# Side-chain swaps in a minibinder against a Fulvivirga response regulator

The starting design is a 68-residue minibinder that lays two helices against its target, a putative two-component response regulator from Fulvivirga.

Target sequence: MKRKKLLIIHKDDSTRREMHNILSHFDFDLVYADDALHGLYAAKSASPDLIISEVNVAILNGLEMCQMIRNDKEIRGIPMILLHNELDLEYIRKAKLIEVNAFLIKPYLDNSLIYAIKSALHEDDLHINKNRRPLRYEDCKVPVLSKVQYA

Starting design: SVEELEKEIMEQVEVLKKEHEEKVKRVREKFGGKGDSEAYKEALREVSRHFPYVQQILVYQLFSLPNQ

The predicted pose of the binder on its target:
């Protein structure tokens, strides 16, 4: 059975670590990029099954990068999930026009991310990493609000 | 219209945000605002599960509306 390859495009190390901690429980091949240009290169060279990107990434914003992906006939079909730290209706509208598959607002629950991934991959269940135990409720990372910033 | 539905959903998001802020305020008042105790942190975690869940449902609703 072929492992699904996920390309994660992030700006800072905290998002990378969060993604790794959540997604390592599943049998994925994880590829990381730390800006939009590395992300575009990886989308073409690694042929991922799914792209997960922050909107706020270096070089280009994630919406511009997604538009470039949709304009490239080799990679336009790759499903994409965007992450952002605030709900912005204009970004939602742009993501819909670009045909992004899901949009998640931080902080999000682990199962919201997993649901979006299953939906984008058309998978009813994800394959578990045999070297990790399944996620349990106690393992879900809900941020402690003393560190969450609200506007 | 789609724009009216978007407005209604964004208004629901604002109500949700205010309700969440009130719940957090009540937790802080219960512990006197002195907070790094494990009990305080646990209370905040409980309150904070609801807001992200419902917000994401509302984001899904926005995302499901047709483009106009």
């Amino acid at each position: 059975m072929k492992r699904k390859k996920l390309l994660i495009i992030h700006k800072d190390d905290s998002t990378r670590r969060e993604m790794h901690n959540i997604l390592s429980h599943f049998d994925f091949d994880l590829v990381y990029a730390d800006d939009a240009l590395h992300g575009l290169y990886a989308a073409k060279s690694a042929s991922p099954d799914l792209i997960i990107s922050e909107v706020n990434v270096a070089i280009l914003n994630g919406l511009e990068m997604c538009q470039m992906i949709r304009n490239d006939k080799e990679i336009r079909g790759i499903p994409m999930i965007l992450l952002h730290n605030e709900l912005d209706l204009e970004y939602i509208r742009k993501a819909k026009l670009i045909e992004v598959n899901a949009f998640l607002i931080k902080p999000y629950l682990d199962n919201s991310l997993i649901y979006a991934i299953k939906s984008a991959l058309h998978e009813d269940d994800l394959h578990i990493n045999k070297n990790r135990r399944p996620l349990r409720y106690e393992d879900c990372k809900v941020p402690v609000l003393s560190k969450v910033q609200y506007a | 219209s789609v724009e009216e539905l978007e407005k209604e959903i964004m208004e629901q998001v604002e109500v949700l945000k205010k309700e969440h802020e009130e719940k957090v305020k009540r937790v802080r008042e219960k512990f006197g605002g002195k907070g790094d105790s494990e009990a305080y942190k646990e209370a905040l975690r409980e309150v904070s599960r609801h807001f992200p869940y419902v917000q994401q449902i509302l984001v899904y609703q926005l995302f499901s509306l047709p483009n106009q």

All structures and outcomes are computed predictions, and none is confirmed by experiment. Below, residues numbered up to 68 are the binder's, and those with higher numbers are the target's.

The first helix covers target Leu87 and Leu89, with Glu6 forming a salt bridge to Arg93. On the second, Gln56 hydrogen-bonds to the backbone of a target strand at Phe103 and Ile105, while Phe63 sits between that strand and a neighbouring helix.

## The strand and its neighbouring helix

The first step puts arginine in place of Gln55, which rests against target Ile105. The swap is expected to help, and this design becomes the current lead. Arginine keeps the contact and, in a shifted pose, hydrogen-bonds to the backbone of Ile105 and Pro107, probably because its longer side chain brings donors within reach of the carbonyls.

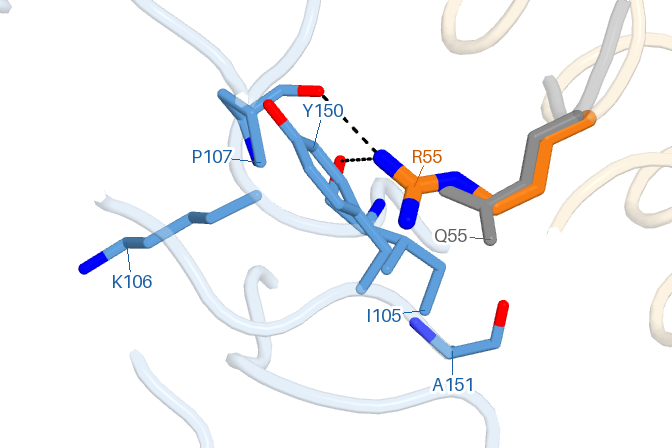
Arginine (orange) in place of Gln55 (gray), with target residues including Ile105, Lys106 and Pro107 (blue). Here and below, any dashes link polar atoms that lie close in one sampled model; the description keeps to bonds found in a majority of the models.

The next step combines lysine in place of Gln12, tyrosine in place of Val13, histidine in place of Val54 and leucine in place of Phe63. Val13 touches target Leu87, Phe63 meets a patch including Ile92, Ala95, Val100 and Phe103, and the other two have no lasting contact. The calculation favors the set, and all four swaps carry forward. Tyr13 stays on Leu87, while Leu63 touches only Ile92, Ala102 and Phe103. The binder shifts, and Pro66 takes over from Leu62 a backbone hydrogen bond to target Lys96. No single swap can be credited.

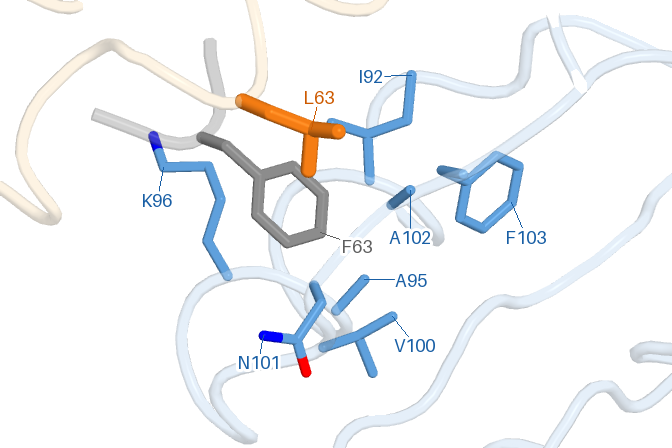
Leucine in place of Phe63, near target Ile92, Ala102 and Phe103.

Glycine in place of Glu6 comes with isoleucine in place of both Val59 and Leu63, and glutamine in place of Asn67. Glu6 pairs with target Arg93, Val59 and Leu63 share Phe103, and Asn67 touches Leu97. The combination is predicted to be highly damaging. Ile59 keeps its partners and Gln67 adds Lys96, but the salt bridge disappears and Ile63 retains only Ile92. Either loss could matter, as could glycine's tendency to loosen a helix.

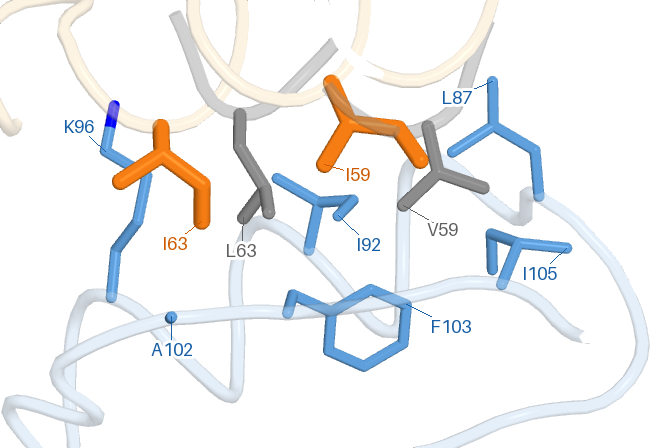
Isoleucine in place of Val59 and Leu63, near target Leu87, Ile92 and Phe103.

Tyrosine in place of Leu62 alters a contact with target Leu89 and Ile92. It is expected to hurt badly. The ring keeps both partners and hydrogen-bonds to Arg93, yet Leu63 leaves Ala102 and Phe103, and Pro66 loses its bond to Lys96. The extra bulk seems to displace its neighbours.

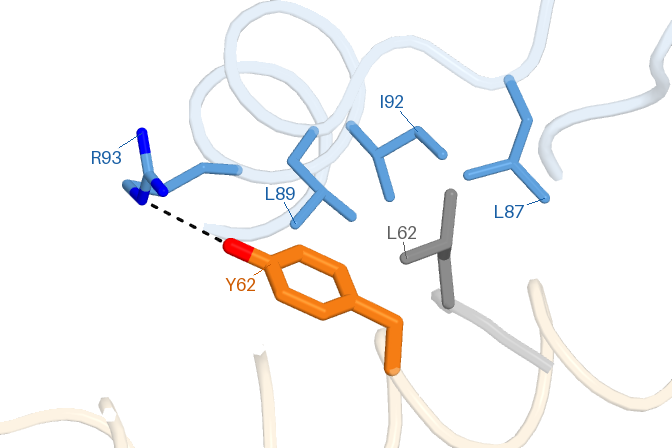
Tyrosine in place of Leu62, near target Leu89, Ile92 and Arg93.

## The middle of the binder's second helix

Next is phenylalanine in place of His50, which has no regular partner on the target. The swap is predicted to be neutral and is not kept. Phenylalanine finds no partner either, which likely explains the result.

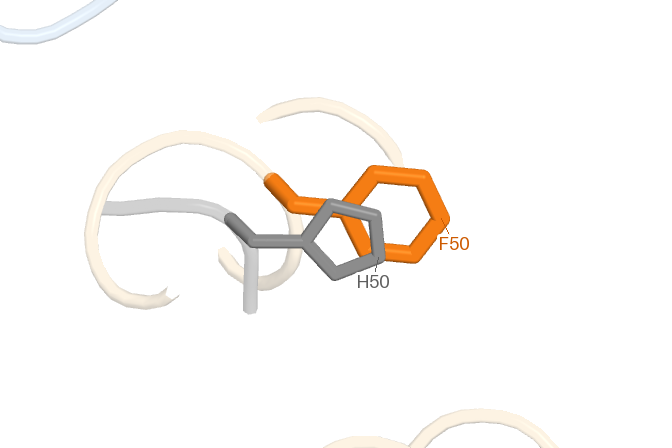
Phenylalanine in place of His50, with no target residue near enough to show.

Valine in place of Ile57 trims another residue without lasting target contact. It is predicted to be tolerated, leaving the current lead unchanged. The shorter side chain also stays clear of the target.

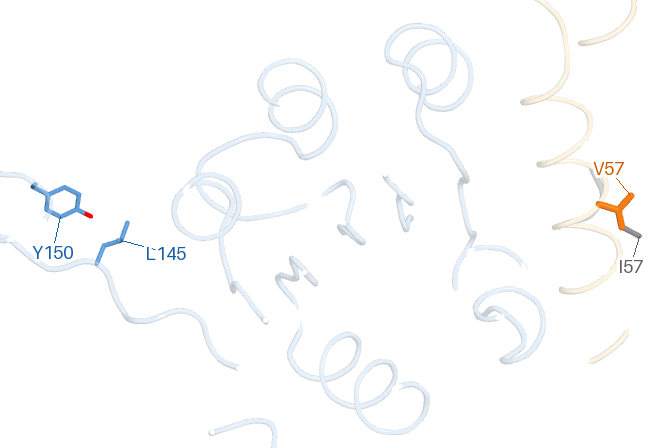
Valine in place of Ile57, with target Leu145 and Tyr150.

Leucine in place of Gln56 changes a residue that touches target Leu104 and bonds to the Phe103 backbone. The calculation strongly disfavors it. The pose moves, leucine ends up against Ser112, and Val59 loses Ile105. A hydrocarbon side chain cannot hydrogen-bond to the strand, so the binder probably loses an anchor.

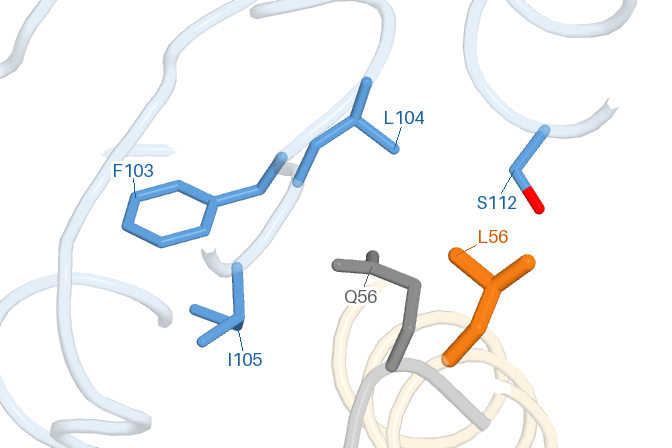
Leucine in place of Gln56, near target Phe103, Leu104 and Ser112.

The following step puts leucine in place of Tyr13, tryptophan in place of Arg49, aspartate in place of Arg55 and phenylalanine in place of Leu63. The old residues respectively touch target Leu87, graze Leu109, bond to Ile105 and Pro107, and sit by Ile92 and Phe103. The set is predicted to be severely deleterious. In the altered pose Leu13 and Phe63 gain partners, but Trp49 has none, Asp55 only brushes Leu87, and the Glu6 salt bridge breaks. Losing arginine's backbone bonds is one plausible cause.

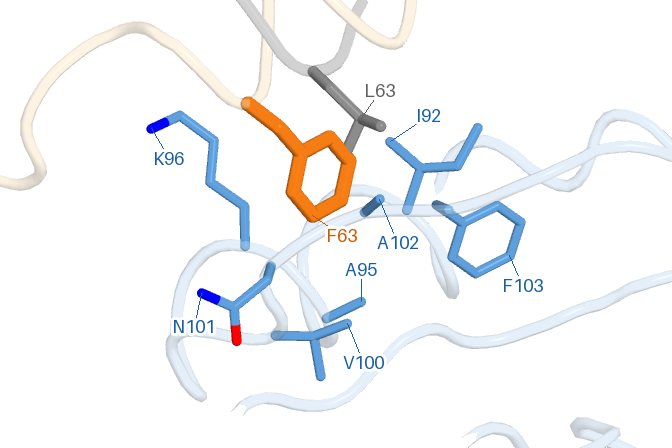
Phenylalanine in place of Leu63, near target Ile92, Ala95 and Val100.

Tyrosine in place of Arg55 changes only the residue bonded to target Ile105 and Pro107. This is expected to hurt. Tyrosine still leans on Ile105 but makes neither backbone bond. The binder shifts, and new contacts, including a salt bridge from Lys17 to target Glu86, apparently fail to compensate.

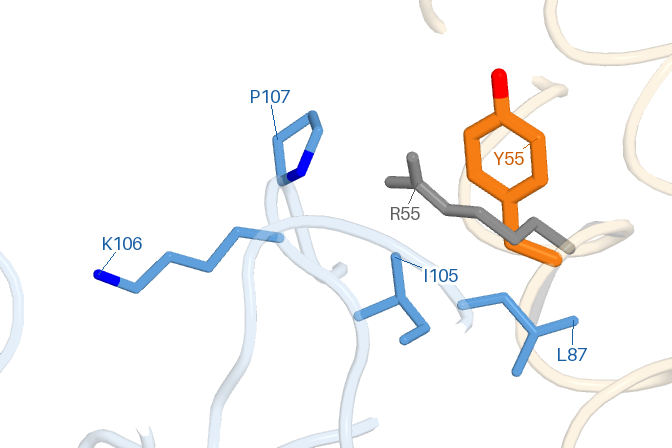
Tyrosine in place of Arg55, near target Ile105, Lys106 and Pro107.

Valine in place of both Tyr13 and His54, glutamine in place of Arg55 and phenylalanine in place of Leu63 restore the starting sequence except for Lys12. The affected contacts are with target Leu87, the Ile105 and Pro107 backbone, and the Ile92 patch. The calculation disfavors this step. Phe63 regains its broad footprint, while Gln55 lacks the backbone bonds, a loss consistent with the first step.

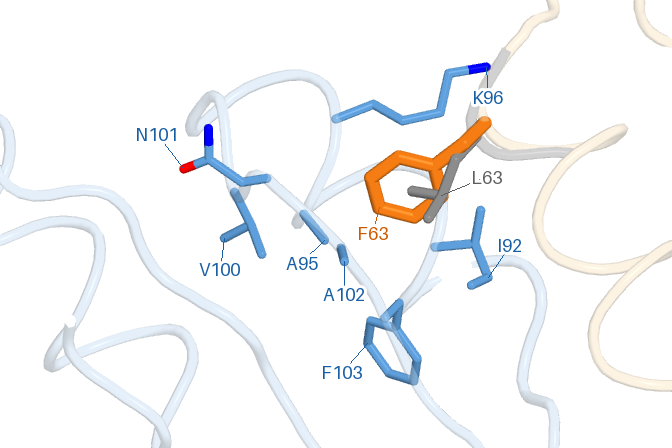
Phenylalanine in place of Leu63, near target Lys96, Ala102 and Phe103.

Another step joins leucine in place of Tyr53, glutamate in place of Arg55, asparagine in place of Ile57 and isoleucine in place of Leu63. Tyr53 touches target Leu109, Arg55 and Leu63 engage the strand, and Ile57 stays clear. Together they are predicted to be damaging. The pose shifts, with Leu53 still on Leu109 and Ile63 touching only Lys96. Glu55 lies against Ile105 but cannot donate hydrogen bonds, which may contribute.

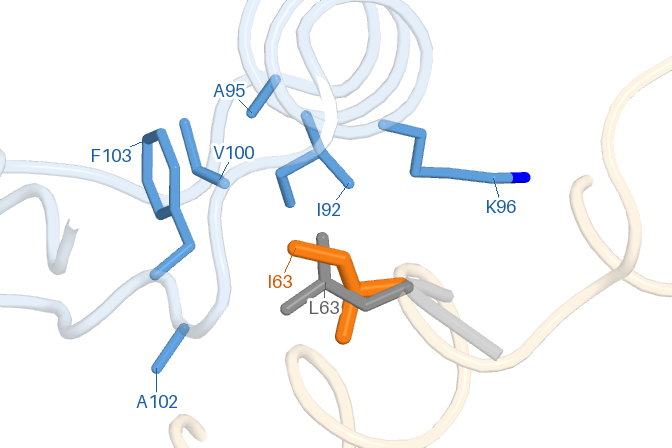
Isoleucine in place of Leu63, near target Ile92, Lys96 and Phe103.

## The binder's tail and the rim of the interface

Valine in place of Asn67 modifies the tail where it meets target Leu97. The predicted effect is neutral. Valine also reaches Lys96, but this peripheral contact seems to add little.

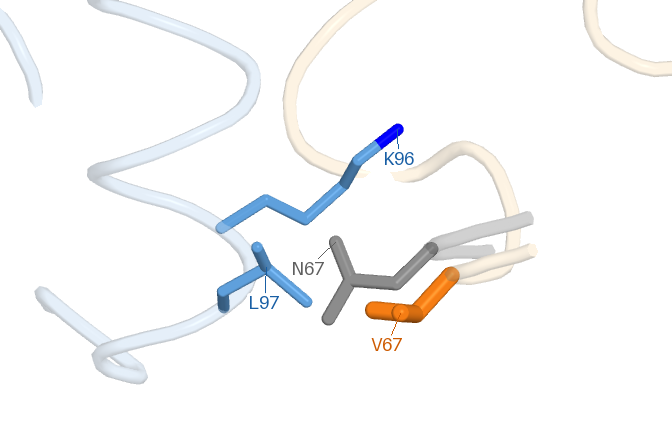
Valine in place of Asn67, near target Lys96 and Leu97, with the old binder overlaid on the new pose.

Aspartate in place of Arg49 reverses the charge of a residue that only grazes target Leu109. It is expected neither to help nor to hurt. Aspartate settles against Leu109, suggesting that charge matters little here.

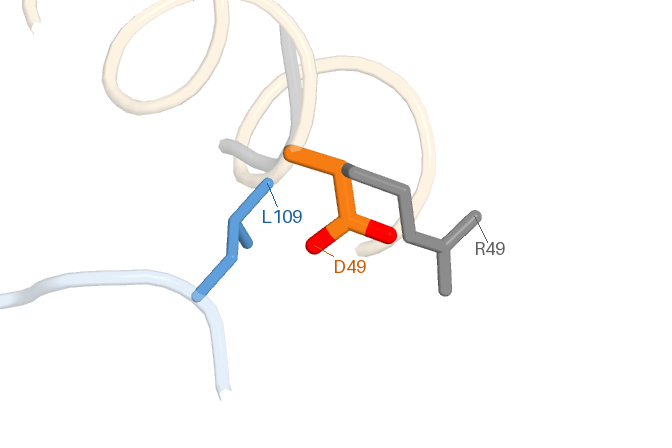
Aspartate in place of Arg49, beside target Leu109.

Proline in place of Asn67 revisits the contact with target Leu97. The swap is predicted to be tolerated. Proline keeps that contact, and the loop presumably accommodates its rigid ring. None of these three swaps enters the current lead.

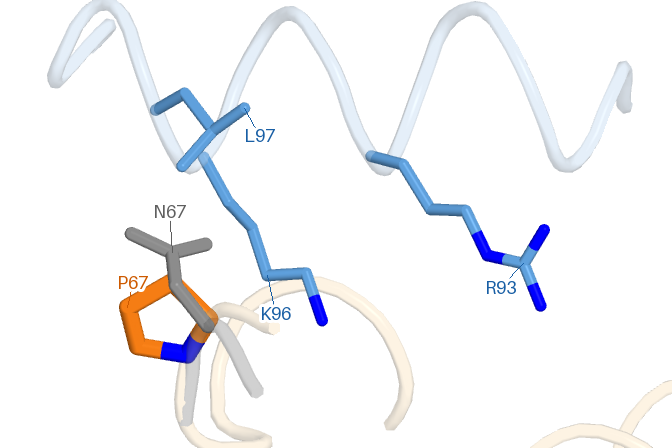
Proline in place of Asn67, near target Arg93, Lys96 and Leu97.

## The target's C-terminal segment

Tyrosine in place of Pro52 changes a second-helix residue that touches target Leu109. It is predicted to be beneficial and joins the current lead. Tyrosine keeps Leu109, adds Pro107, Val142, Pro143 and Leu145, and hydrogen-bonds to the Pro143 backbone. Elsewhere, Leu44 reaches target Val144, and Leu63 trades Ile92 and Phe103 for Ala95 and Lys96. The ring probably fills a nonpolar space that proline cannot, and removing proline may also steady the helix.

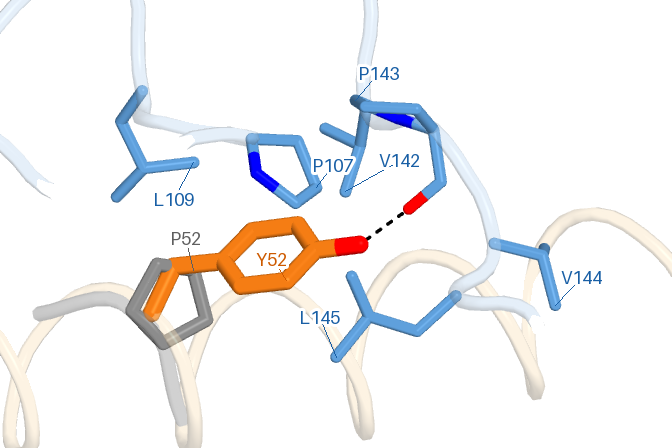
Tyrosine in place of Pro52, near target Pro107, Leu109 and Pro143, with the old binder overlaid on the new pose.

The next step introduces histidine in place of both Arg45 and Gln56, leucine in place of Phe51 and lysine in place of Arg55. Arg45 touches target Val142, Phe51 touches Tyr150, and Arg55 and Gln56 bond to the target backbone. The combination is expected to hurt greatly. His45 moves to Val144, Leu51 loses Tyr150, and His56 lies against Ser112. Neither Lys55 nor His56 keeps the backbone bonds, a likely cause, although the swaps cannot be separated.

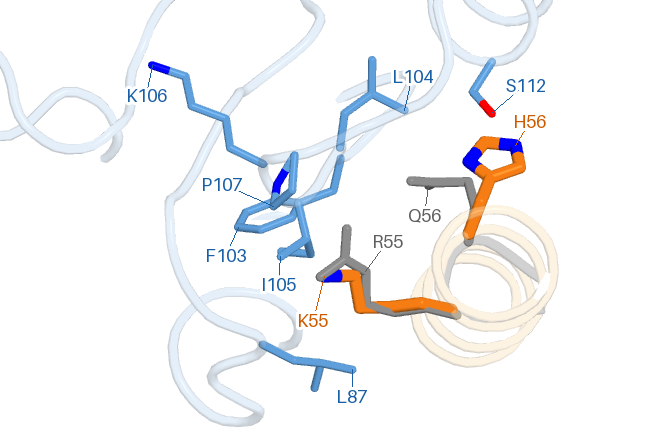
Lysine in place of Arg55 and histidine in place of Gln56, near target Phe103, Ile105, Pro107 and Ser112.

Lysine in place of Arg45 conserves the charge beside target Val142. The calculation shows no preference, so arginine stays. Lysine holds the same contact, which appears sufficient, although binder His20 loses a hydrogen bond to target Tyr150.

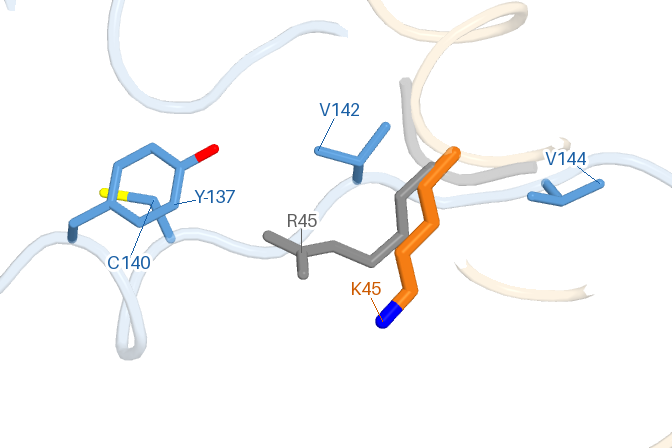
Lysine in place of Arg45, near target Tyr137, Val142 and Val144.

Aspartate in place of Arg49 recurs, now with the arginine touching target Leu109 and Val142 and bonding to Tyr137. It is again predicted to be neutral and is not kept. Aspartate retains only Leu109, so the other contacts seem dispensable.

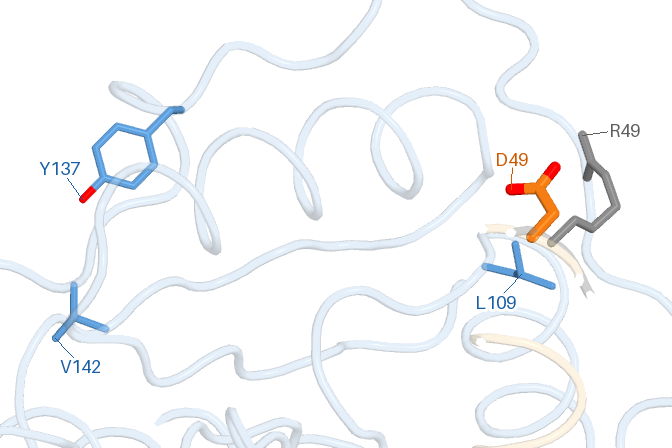
Aspartate in place of Arg49, near target Leu109, Tyr137 and Val142.

Methionine in place of Leu44 alters a contact with target Val144. It is predicted to be tolerated, and the current lead stands. Methionine makes no lasting contact, suggesting that this edge contributes little.

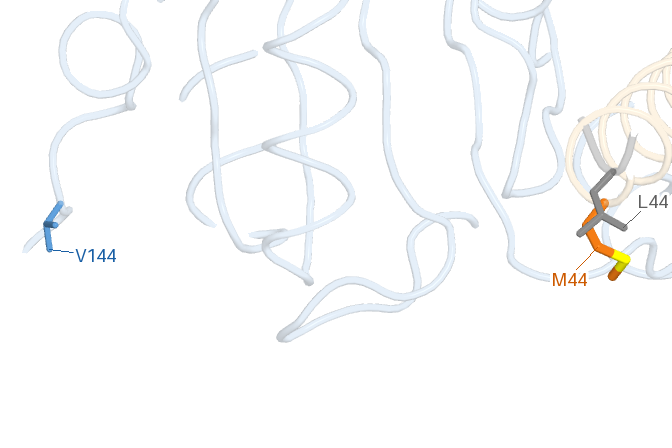
Methionine in place of Leu44, beside target Val144.

## The interface as a whole

The best design carries Lys12, Tyr13, Tyr52, His54, Arg55 and Leu63 as its changes. The calculation strongly favors it over the start and predicts its interface with confidence.

Final design: SVEELEKEIMEKYEVLKKEHEEKVKRVREKFGGKGDSEAYKEALREVSRHFYYHRQILVYQLLSLPNQ

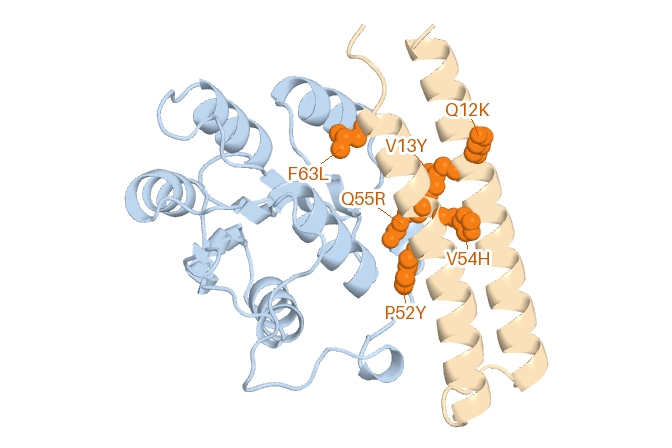
The final complex, with the target pale blue, the binder pale orange and side chains that differ from the start as orange spheres.

The predictions favor a helix that hydrogen-bonds to the target's backbone, with arginine at binder position 55 reaching Ile105 and Pro107, and glutamine at 56 reaching Phe103. At 52 they favor tyrosine, whose ring lies among nonpolar residues while it bonds to Pro143. Around these anchors, the favored design keeps modest aliphatic side chains at 59, 62 and 63, covers target Leu87 with Met10 and Tyr13, and pairs Glu6 with Arg93, though of these positions only 62 is tested alone.

Binder positions 44, 45, 49, 50, 57 and 67 accept the single swaps tried, without predicted gain. The calculations argue against a bulky ring at 62 and against side chains at 55 or 56 that give up the backbone hydrogen bonds, even when new contacts appear elsewhere.